# Designing a minibinder against a Rhodospirillales toxin

How does a small protein cover a surface where greasy and charged side chains sit side by side? Burying nonpolar groups is favorable, but taking a charge out of water is costly unless it finds a partner. A largely helical site on a toxin from Rhodospirillales poses this problem for an 81-residue minibinder.

Target sequence, possibly one domain of the toxin: MIYKTTRRADQDIIEIYLHGASTFGVDQAERYVEGMVAAFELLARNPQLARNRTEFDPPVRLHPYQSHMIAYVTRDDGILIIRVLHGRQAWERCLS

Starting binder: SLLNYESEEDLKGYMAKFLKTMLRNGQGKFFAALIAKAAAGDDEEDDDEFVDEQAKKRKVSPEIAEQAKAMMKLFREKLRA

Folding the sequences together gives this model.
Amino acid sequence: MIYKTTRRADQDIIEIYLHGASTFGVDQAERYVEGMVAAFELLARNPQLARNRTEFDPPVRLHPYQSHMIAYVTRDDGILIIRVLHGRQAWERCLS
Amino acid sequence: SLLNYESEEDLKGYMAKFLKTMLRNGQGKFFAALIAKAAAGDDEEDDDEFVDEQAKKRKVSPEIAEQAKAMMKLFREKLRA
């Protein structure tokens, strides 16, 4: 019941923080990413919370968080966060 | 070591790991202070003193404070673009 993040997901996370800090201030960016990490932990405790989307190759599970979509897959001991992308349009291009 | 990274992607990965560690330890305000300093575009020669002052105020370990000093240069590079 743990989560891990890919290198790409880590890049997504820091870019989200830095954009938020530049646009809305560091206090809001901190709260936003704290909530995102809490969502990762929720998904790790409930790996099948989102349905497996076979329309993507490879298939992924998608969970909305605020203005982003968390893309993850299940693992034996939890989940692997693949990407965190802004809106449905952005992640459809990146996953396709 | 972080200073021996091979790509921009490795750099972003290190920054994200540092952020996640800070949030897990309840030290998000420390990370936020570093970002605000780097974003201000002021003289970087005071960065080491700034980090030490913030770490002291927030009771951040000396080990984390040293990592933060290395991170300040990376934050400035990333935020400059």
């Amino acid at each position: 019941m743990i989560y891990k993040t890919t290198r790409r997901a880590d890049q997504d996370i820091i870019e989200i923080y830095l954009h938020g800090a530049s646009t809305f201030g560091v206090d809001q960016a901190e709260r936003y990413v704290e909530g995102m990490v809490a969502a990762f932990e929720l998904l790790a405790r409930n790996p099948q919370l989102a349905r497996n989307r076979t329309e993507f190759d490879p298939p992924v599970r998608l969970h909305p968080y605020q203005s982003h979509m968390i893309a993850y897959v299940t693992r034996d001991d939890g989940i692997l966060i693949i990407r965190v992308l802004h809106g449905r349009q952005a992640w459809e291009r990146c996953l396709s | 070591s972080l200073l021996n990274y091979e790509s921009e992607e490795d750099l972003k990965g290190y920054m994200a790991k540092f952020l996640k560690t800070m949030l897990r330890n309840g030290q998000g305000k420390f990370f936020a202070a570093l970002i605000a300093k780097a974003a201000a575009g002021d003289d970087e020669e005071d960065d080491d003193e700034f980090v030490d002052e913030q770490a002291k105020k927030r009771k951040v370990s000396p080990e984390i404070a040293e990592q933060a000093k290395a991170m300040m240069k990376l934050f400035r590079e990333k935020l400059r673009a």

However believable they look, the structures and binding effects here are all computed, not measured. Each step mutates the current lead, meaning the best design so far. Mutations always refer to the binder.

## Step 1: L23W

What does L23W, in helix 1, do to binding?

Prediction: The variant is predicted to bind much more weakly. Binder Leu23 rests against target Glu34, whereas the tryptophan version cannot be placed reliably on the target. The indole ring may be too bulky for this spot. The starting design remains the current lead.

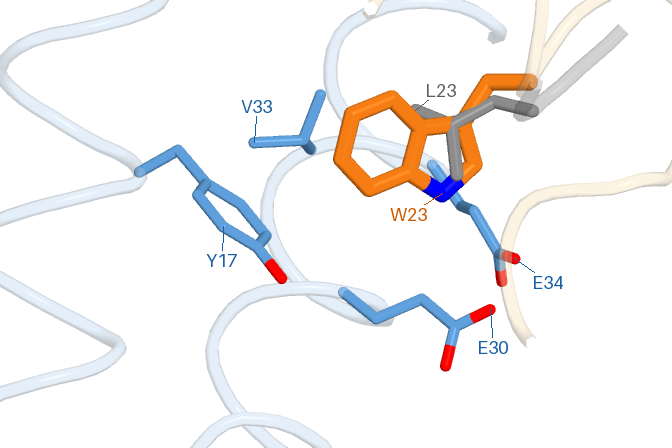
L23W, with the old side chain in gray, the new one in orange, and target Tyr17, Glu30, Val33 and Glu34 in blue. These views use one predicted model apiece and draw its polar contacts as dashes; some don't hold up in repeat predictions, and the text doesn't count them.

## Step 2: D10L, K29R, A32Q

How does D10L in helix 1 fare alongside K29R and A32Q in helix 2?

Prediction: Predicted affinity is far lower, and the set is dropped. In the current lead, binder Asp10 and Lys29 form salt bridges with target Arg7 and Glu30, respectively, and binder Ala32 lies against target Val26. No dependable complex emerges for the variant. Leucine cannot pair with a charge, and glutamine may crowd the valine, but the effects cannot be separated.

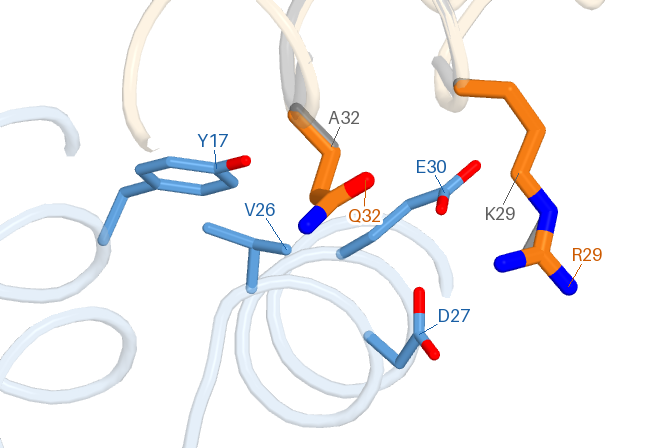
A32Q and K29R, overlaid on the earlier design's pose, with target Tyr17, Val26, Asp27 and Glu30.

## Step 3: I64V

What follows from I64V in helix 4?

Prediction: Predicted binding is essentially unchanged. Neither isoleucine nor valine makes lasting contact with the target here, which probably explains why removing one carbon matters so little. The current lead keeps Ile64.

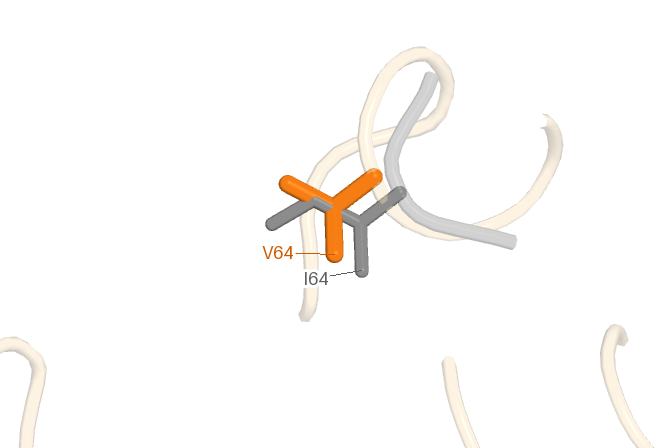
I64V, with no target residue near enough to be drawn.

## Step 4: D10F, K17F, A36M

What happens when D10F and K17F in helix 1 join A36M in helix 2?

Prediction: The combination underperforms badly in silico and is discarded. Beforehand, binder Asp10 pairs with target Arg7, binder Lys17 has no regular partner, and binder Ala36 grazes target Val26. Afterward, the binding mode is uncertain. Removing the charge pair is a plausible cause, although any of the larger nonpolar side chains could contribute.

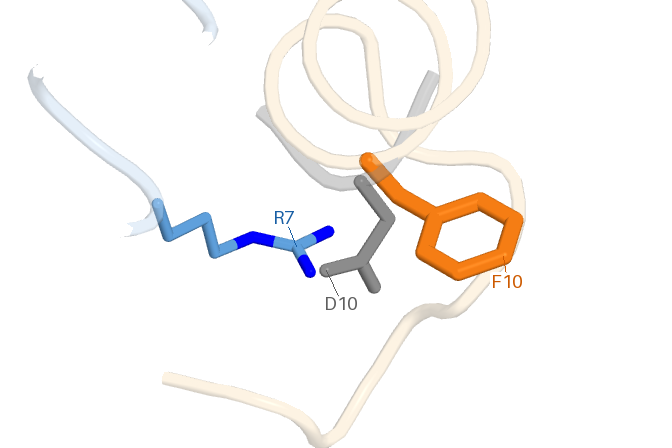
D10F beside target Arg7.

## Step 5: L19I, K78L, L79S

How does the binder respond to L19I in helix 1 with K78L and L79S in helix 4?

Prediction: Predicted binding is much weaker, so the current lead stands. Binder Leu19 sits against target Ile14 and Tyr17, while target Leu18 meets binder Lys78 and, faintly, Leu79. The variant has no trustworthy placement. Isoleucine branches nearer the backbone and may fit poorly, and serine removes nonpolar surface, but no single mutation can be blamed.

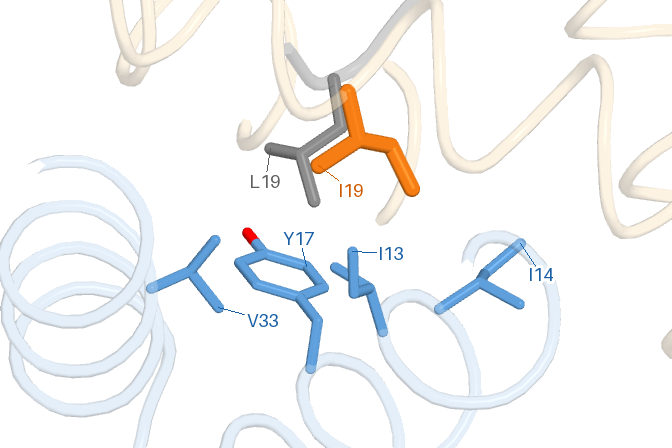
L19I among target Ile13, Ile14, Tyr17 and Val33.

## Step 6: K20R, L23H, A36G

What is the effect of K20R and L23H in helix 1 plus A36G in helix 2?

Prediction: This variant is predicted to bind far more weakly and is set aside. Binder Lys20 hydrogen-bonds to target Thr5 and pairs with target Asp10. Binder Leu23 meets target Glu34, and binder Ala36 brushes target Val26. The new contacts cannot be modelled with confidence. Arginine's larger head, histidine's polarity and glycine's tendency to loosen helices are all possible causes.

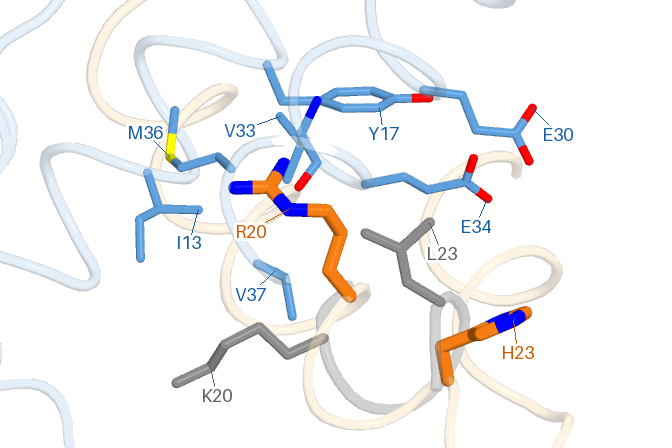
K20R and L23H, overlaid on the earlier design's pose, with target residues including Ile13, Tyr17, Val33 and Glu34.

## Step 7: K12E

What does the charge reversal K12E do in helix 1?

Prediction: Predicted affinity is sharply lower. Binder Lys12 lies along target Gln11, Ile14 and Glu15, forming a salt bridge with the last. The glutamate version finds no convincing arrangement on the target, plausibly because it would set one negative charge beside another. Lysine stays.

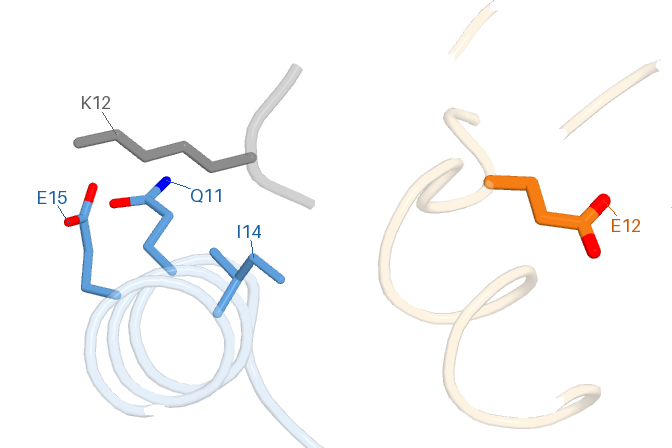
K12E, overlaid on the earlier design's pose, with target Gln11, Ile14 and Glu15.

## Step 8: K12M

What about K12M at the same position?

Prediction: The variant performs about equally in silico. Methionine gives up the salt bridge but still lies along target Gln11, Ile14 and Glu15. This suggests that a long neutral chain suffices, and that glutamate's trouble is its own charge more than the missing bridge. The current lead retains Lys12.

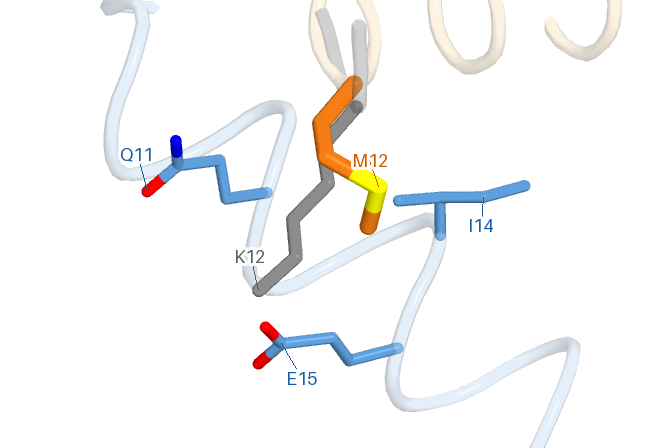
K12M with target Gln11, Ile14 and Glu15.

## Step 9: K20L

How does K20L, in helix 1, affect binding?

Prediction: The variant is predicted to bind more tightly and becomes the current lead. Binder Lys20's polar links to target Thr5 and Asp10 give way to leucine nestling against target Ile13. Binder Lys17 now pairs with target Asp10, and binder Arg24 leans on and hydrogen-bonds to target Tyr3. The likely benefit is a new hydrophobic contact while a neighbor takes over the charge pairing.

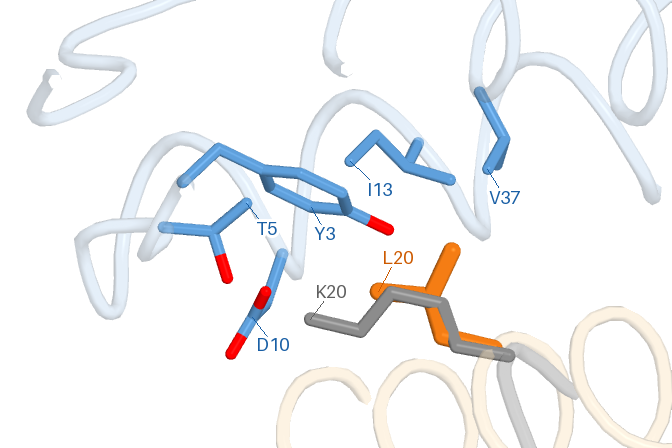
K20L with target Tyr3, Thr5, Asp10, Ile13 and Val37.

## Step 10: G13K, K17H, L23N

What comes of combining G13K, K17H and L23N, all in helix 1?

Prediction: Predicted binding is far weaker, and none is kept. Binder Gly13 only skims target Asp10, whereas lysine brings a positive charge near target Arg7. Binder His17 loses the salt bridge to target Asp10. Binder Leu23's packing against target Val33 and Glu34 fades to glancing contacts with asparagine. These changes apparently outweigh added contacts from binder Met15 to target Leu18 and binder Leu19 to target Val33.

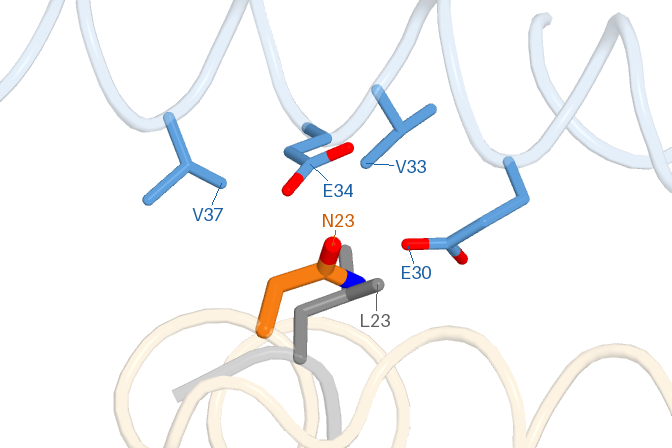
L23N with target Glu30, Val33, Glu34 and Val37.

## Step 11: E9D, M15S, K29F

How do E9D and M15S in helix 1 fare with K29F in helix 2?

Prediction: Together they underperform by a wide margin in silico, leaving the current lead in place. Binder Glu9 touches target Gln11, with a backbone hydrogen bond between them. Binder Met15 covers target Ile14, and binder Lys29 pairs with target Glu30. The variant's position on the target is unresolved. Lost nonpolar cover and a lost charge pair may both contribute.

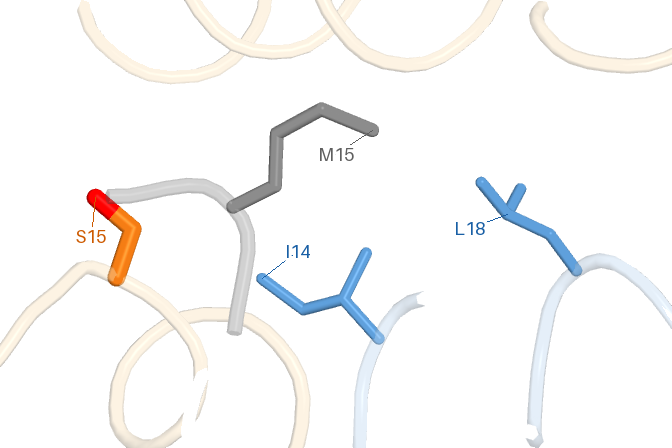
M15S with target Ile14 and Leu18.

## Step 12: F31L

What does F31L do in helix 2?

Prediction: Much lower predicted affinity follows, so phenylalanine stays. Binder Phe31 presses against target Ile14 and Tyr17, and with leucine no reliable complex is obtained. Both side chains are hydrophobic, so the ring's reach or flat shape probably matters.

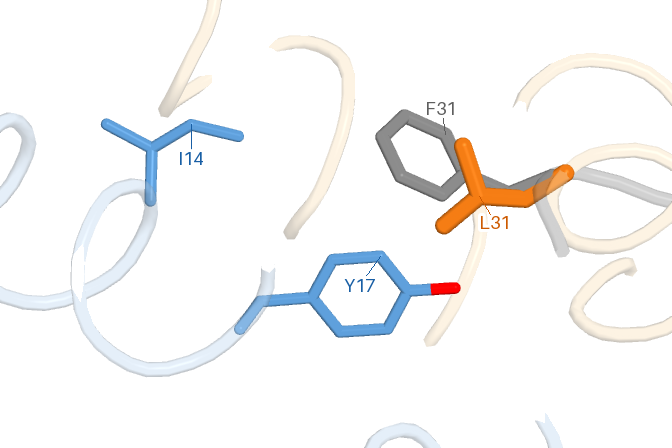
F31L with target Ile14 and Tyr17.

## Step 13: A39L

What results from A39L, farther along helix 2?

Prediction: Predicted affinity is higher, making this the current lead. Binder Ala39 has no lasting contact, but leucine reaches target Ala21 and Ser22. Binder Met15 and Leu79 also settle against target Leu18, although the bridge from binder Lys17 to target Asp10 is lost. The small target side chains seem to leave room for leucine to extend the buried surface.

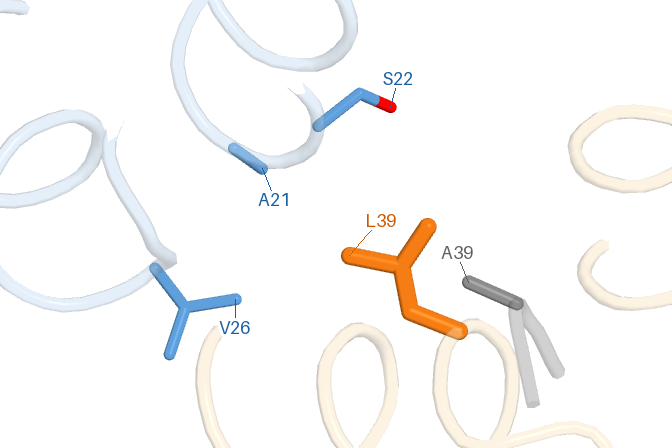
A39L with target Ala21, Ser22 and Val26.

## Step 14: A16H

How does the binder respond to A16H in helix 1?

Prediction: It is predicted to bind much more weakly. Binder Ala16 is tucked against target Asp10 and Ile14, and the histidine version cannot be positioned with any certainty. A space that suits a methyl group probably cannot hold a ring. Alanine is retained.

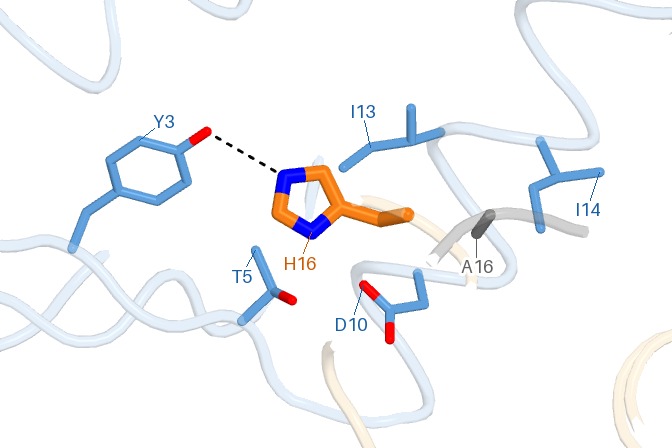
A16H with target Tyr3, Thr5, Asp10, Ile13 and Ile14.

## Step 15: G28L

What is the effect of G28L in helix 2?

Prediction: Predicted binding is weaker, and glycine stays. Binder Gly28 hardly reaches target Glu30, while leucine lies against both Glu30 and Glu34 of the target. The extra contact may be unhelpful because it screens acidic groups from water without offering them a polar partner.

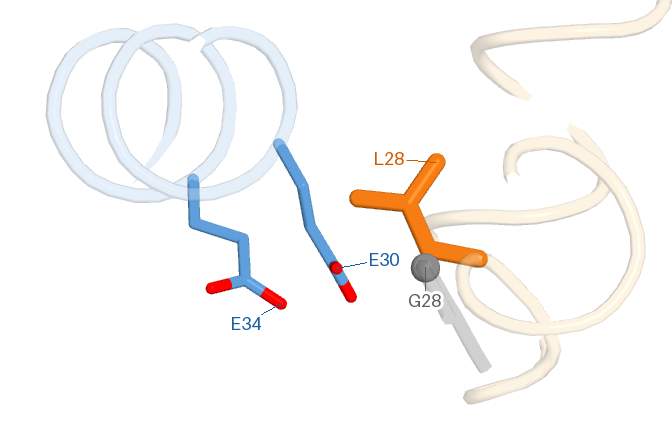
G28L with target Glu30 and Glu34.

## Step 16: L20I

What does the isomer swap L20I do in helix 1?

Prediction: The variant underperforms in silico. Binder Leu20 sits firmly on target Ile13, but isoleucine only grazes target Tyr3, Asp10 and Ile13. Binder Lys12 also loses its packing against target Gln11. Where the side chain branches appears to matter, and the current lead keeps leucine.

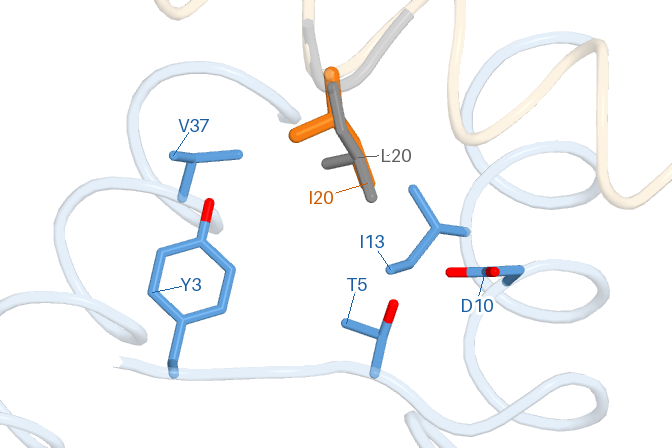
L20I with target Tyr3, Thr5, Asp10, Ile13 and Val37.

## Step 17: G13V, I35V, D42E

What happens with G13V in helix 1, I35V in helix 2 and D42E in a loop?

Prediction: The trio outperforms the current lead in silico and is carried forward. Binder Gly13 has no lasting contact, whereas valine rests on target Arg7 and Asp10. Binder Val35 keeps isoleucine's contacts with target Tyr17, Leu18 and Val26, and neither loop residue engages the target. Binder Lys17 regains its bridge to target Asp10, and binder Lys29 adds packing against target Glu30. G13V is a plausible contributor, but its share is not isolated.

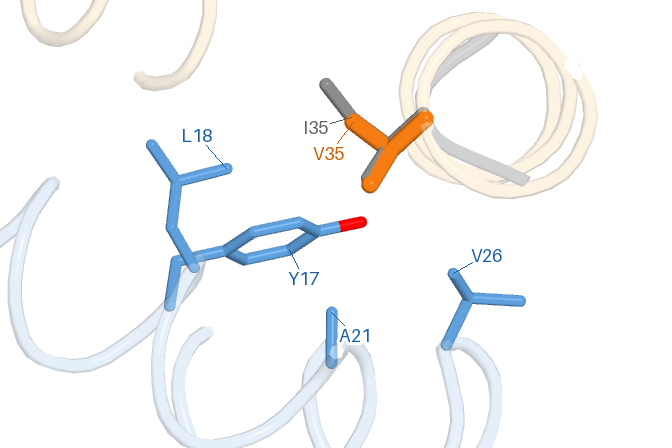
I35V with target Tyr17, Leu18, Ala21 and Val26.

## Step 18: A16S

What does A16S do in helix 1?

Prediction: Predicted affinity stays about level, so alanine remains. Binder Ala16 contacts target Asp10 and Ile14. Serine still touches that aspartate and hydrogen-bonds to its backbone and side chain, but loses the isoleucine contact. The new bonds may merely repay the lost packing and the cost of taking a hydroxyl out of water.

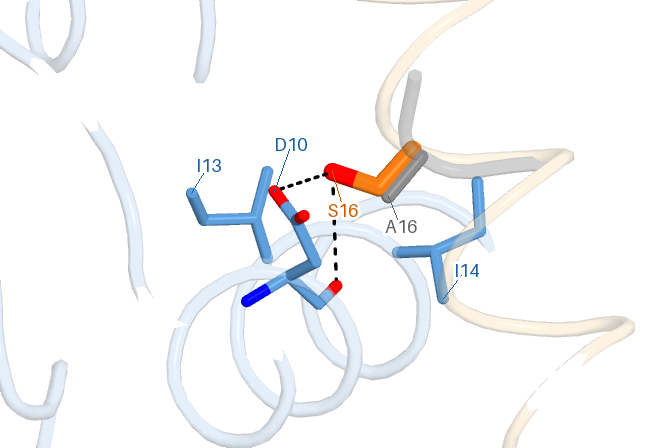
A16S with target Asp10, Ile13 and Ile14.

## The resulting design

The best design is the one from step 17, carrying G13V, K20L, I35V, A39L and D42E. It is predicted to bind far more tightly than the start, and its interface is modelled with confidence.

Final binder: SLLNYESEEDLKVYMAKFLLTMLRNGQGKFFAALVAKALAGEDEEDDDEFVDEQAKKRKVSPEIAEQAKAMMKLFREKLRA

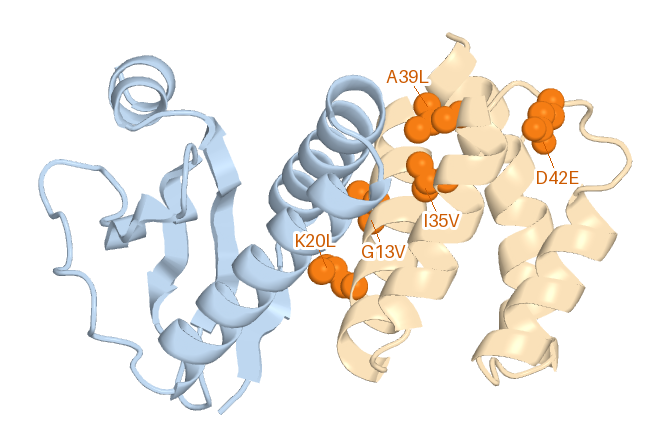
The whole final complex, with the target in pale blue, the binder in pale orange and side chains that differ from the start as orange spheres.

## What this target wants from a binder

The predictions favor a nonpolar face built mainly from binder helices 1 and 2. Binder Met15, Leu19, Phe31 and Val35, joined by Leu79 from helix 4, cover the target's Ile14, Tyr17 and Leu18. Shape counts: phenylalanine is preferred to leucine at binder position 31, and leucine to lysine or isoleucine at 20, facing target Ile13. Leucine also suits binder position 23, against target Val33 and Glu34, and position 39, against target Ala21 and Ser22. Binder position 16 is best kept small, as alanine or serine.

Around this face, the favored design pairs binder Asp10, Lys12, Lys17 and Lys29 with target Arg7, Glu15, Asp10 and Glu30, respectively, although methionine serves about as well at binder position 12. Binder Val13 adds cover over target Arg7 and Asp10, and binder Arg24 over target Tyr3.

On the binder, the predictions argue against glutamate at 12, histidine at 16, tryptophan at 23, and leucine at 28 beside the target's glutamates. Lysine at 13, polar residues at 23 and removal of the charges at 10 or 29 also look unfavorable, though that evidence comes only from combined mutations.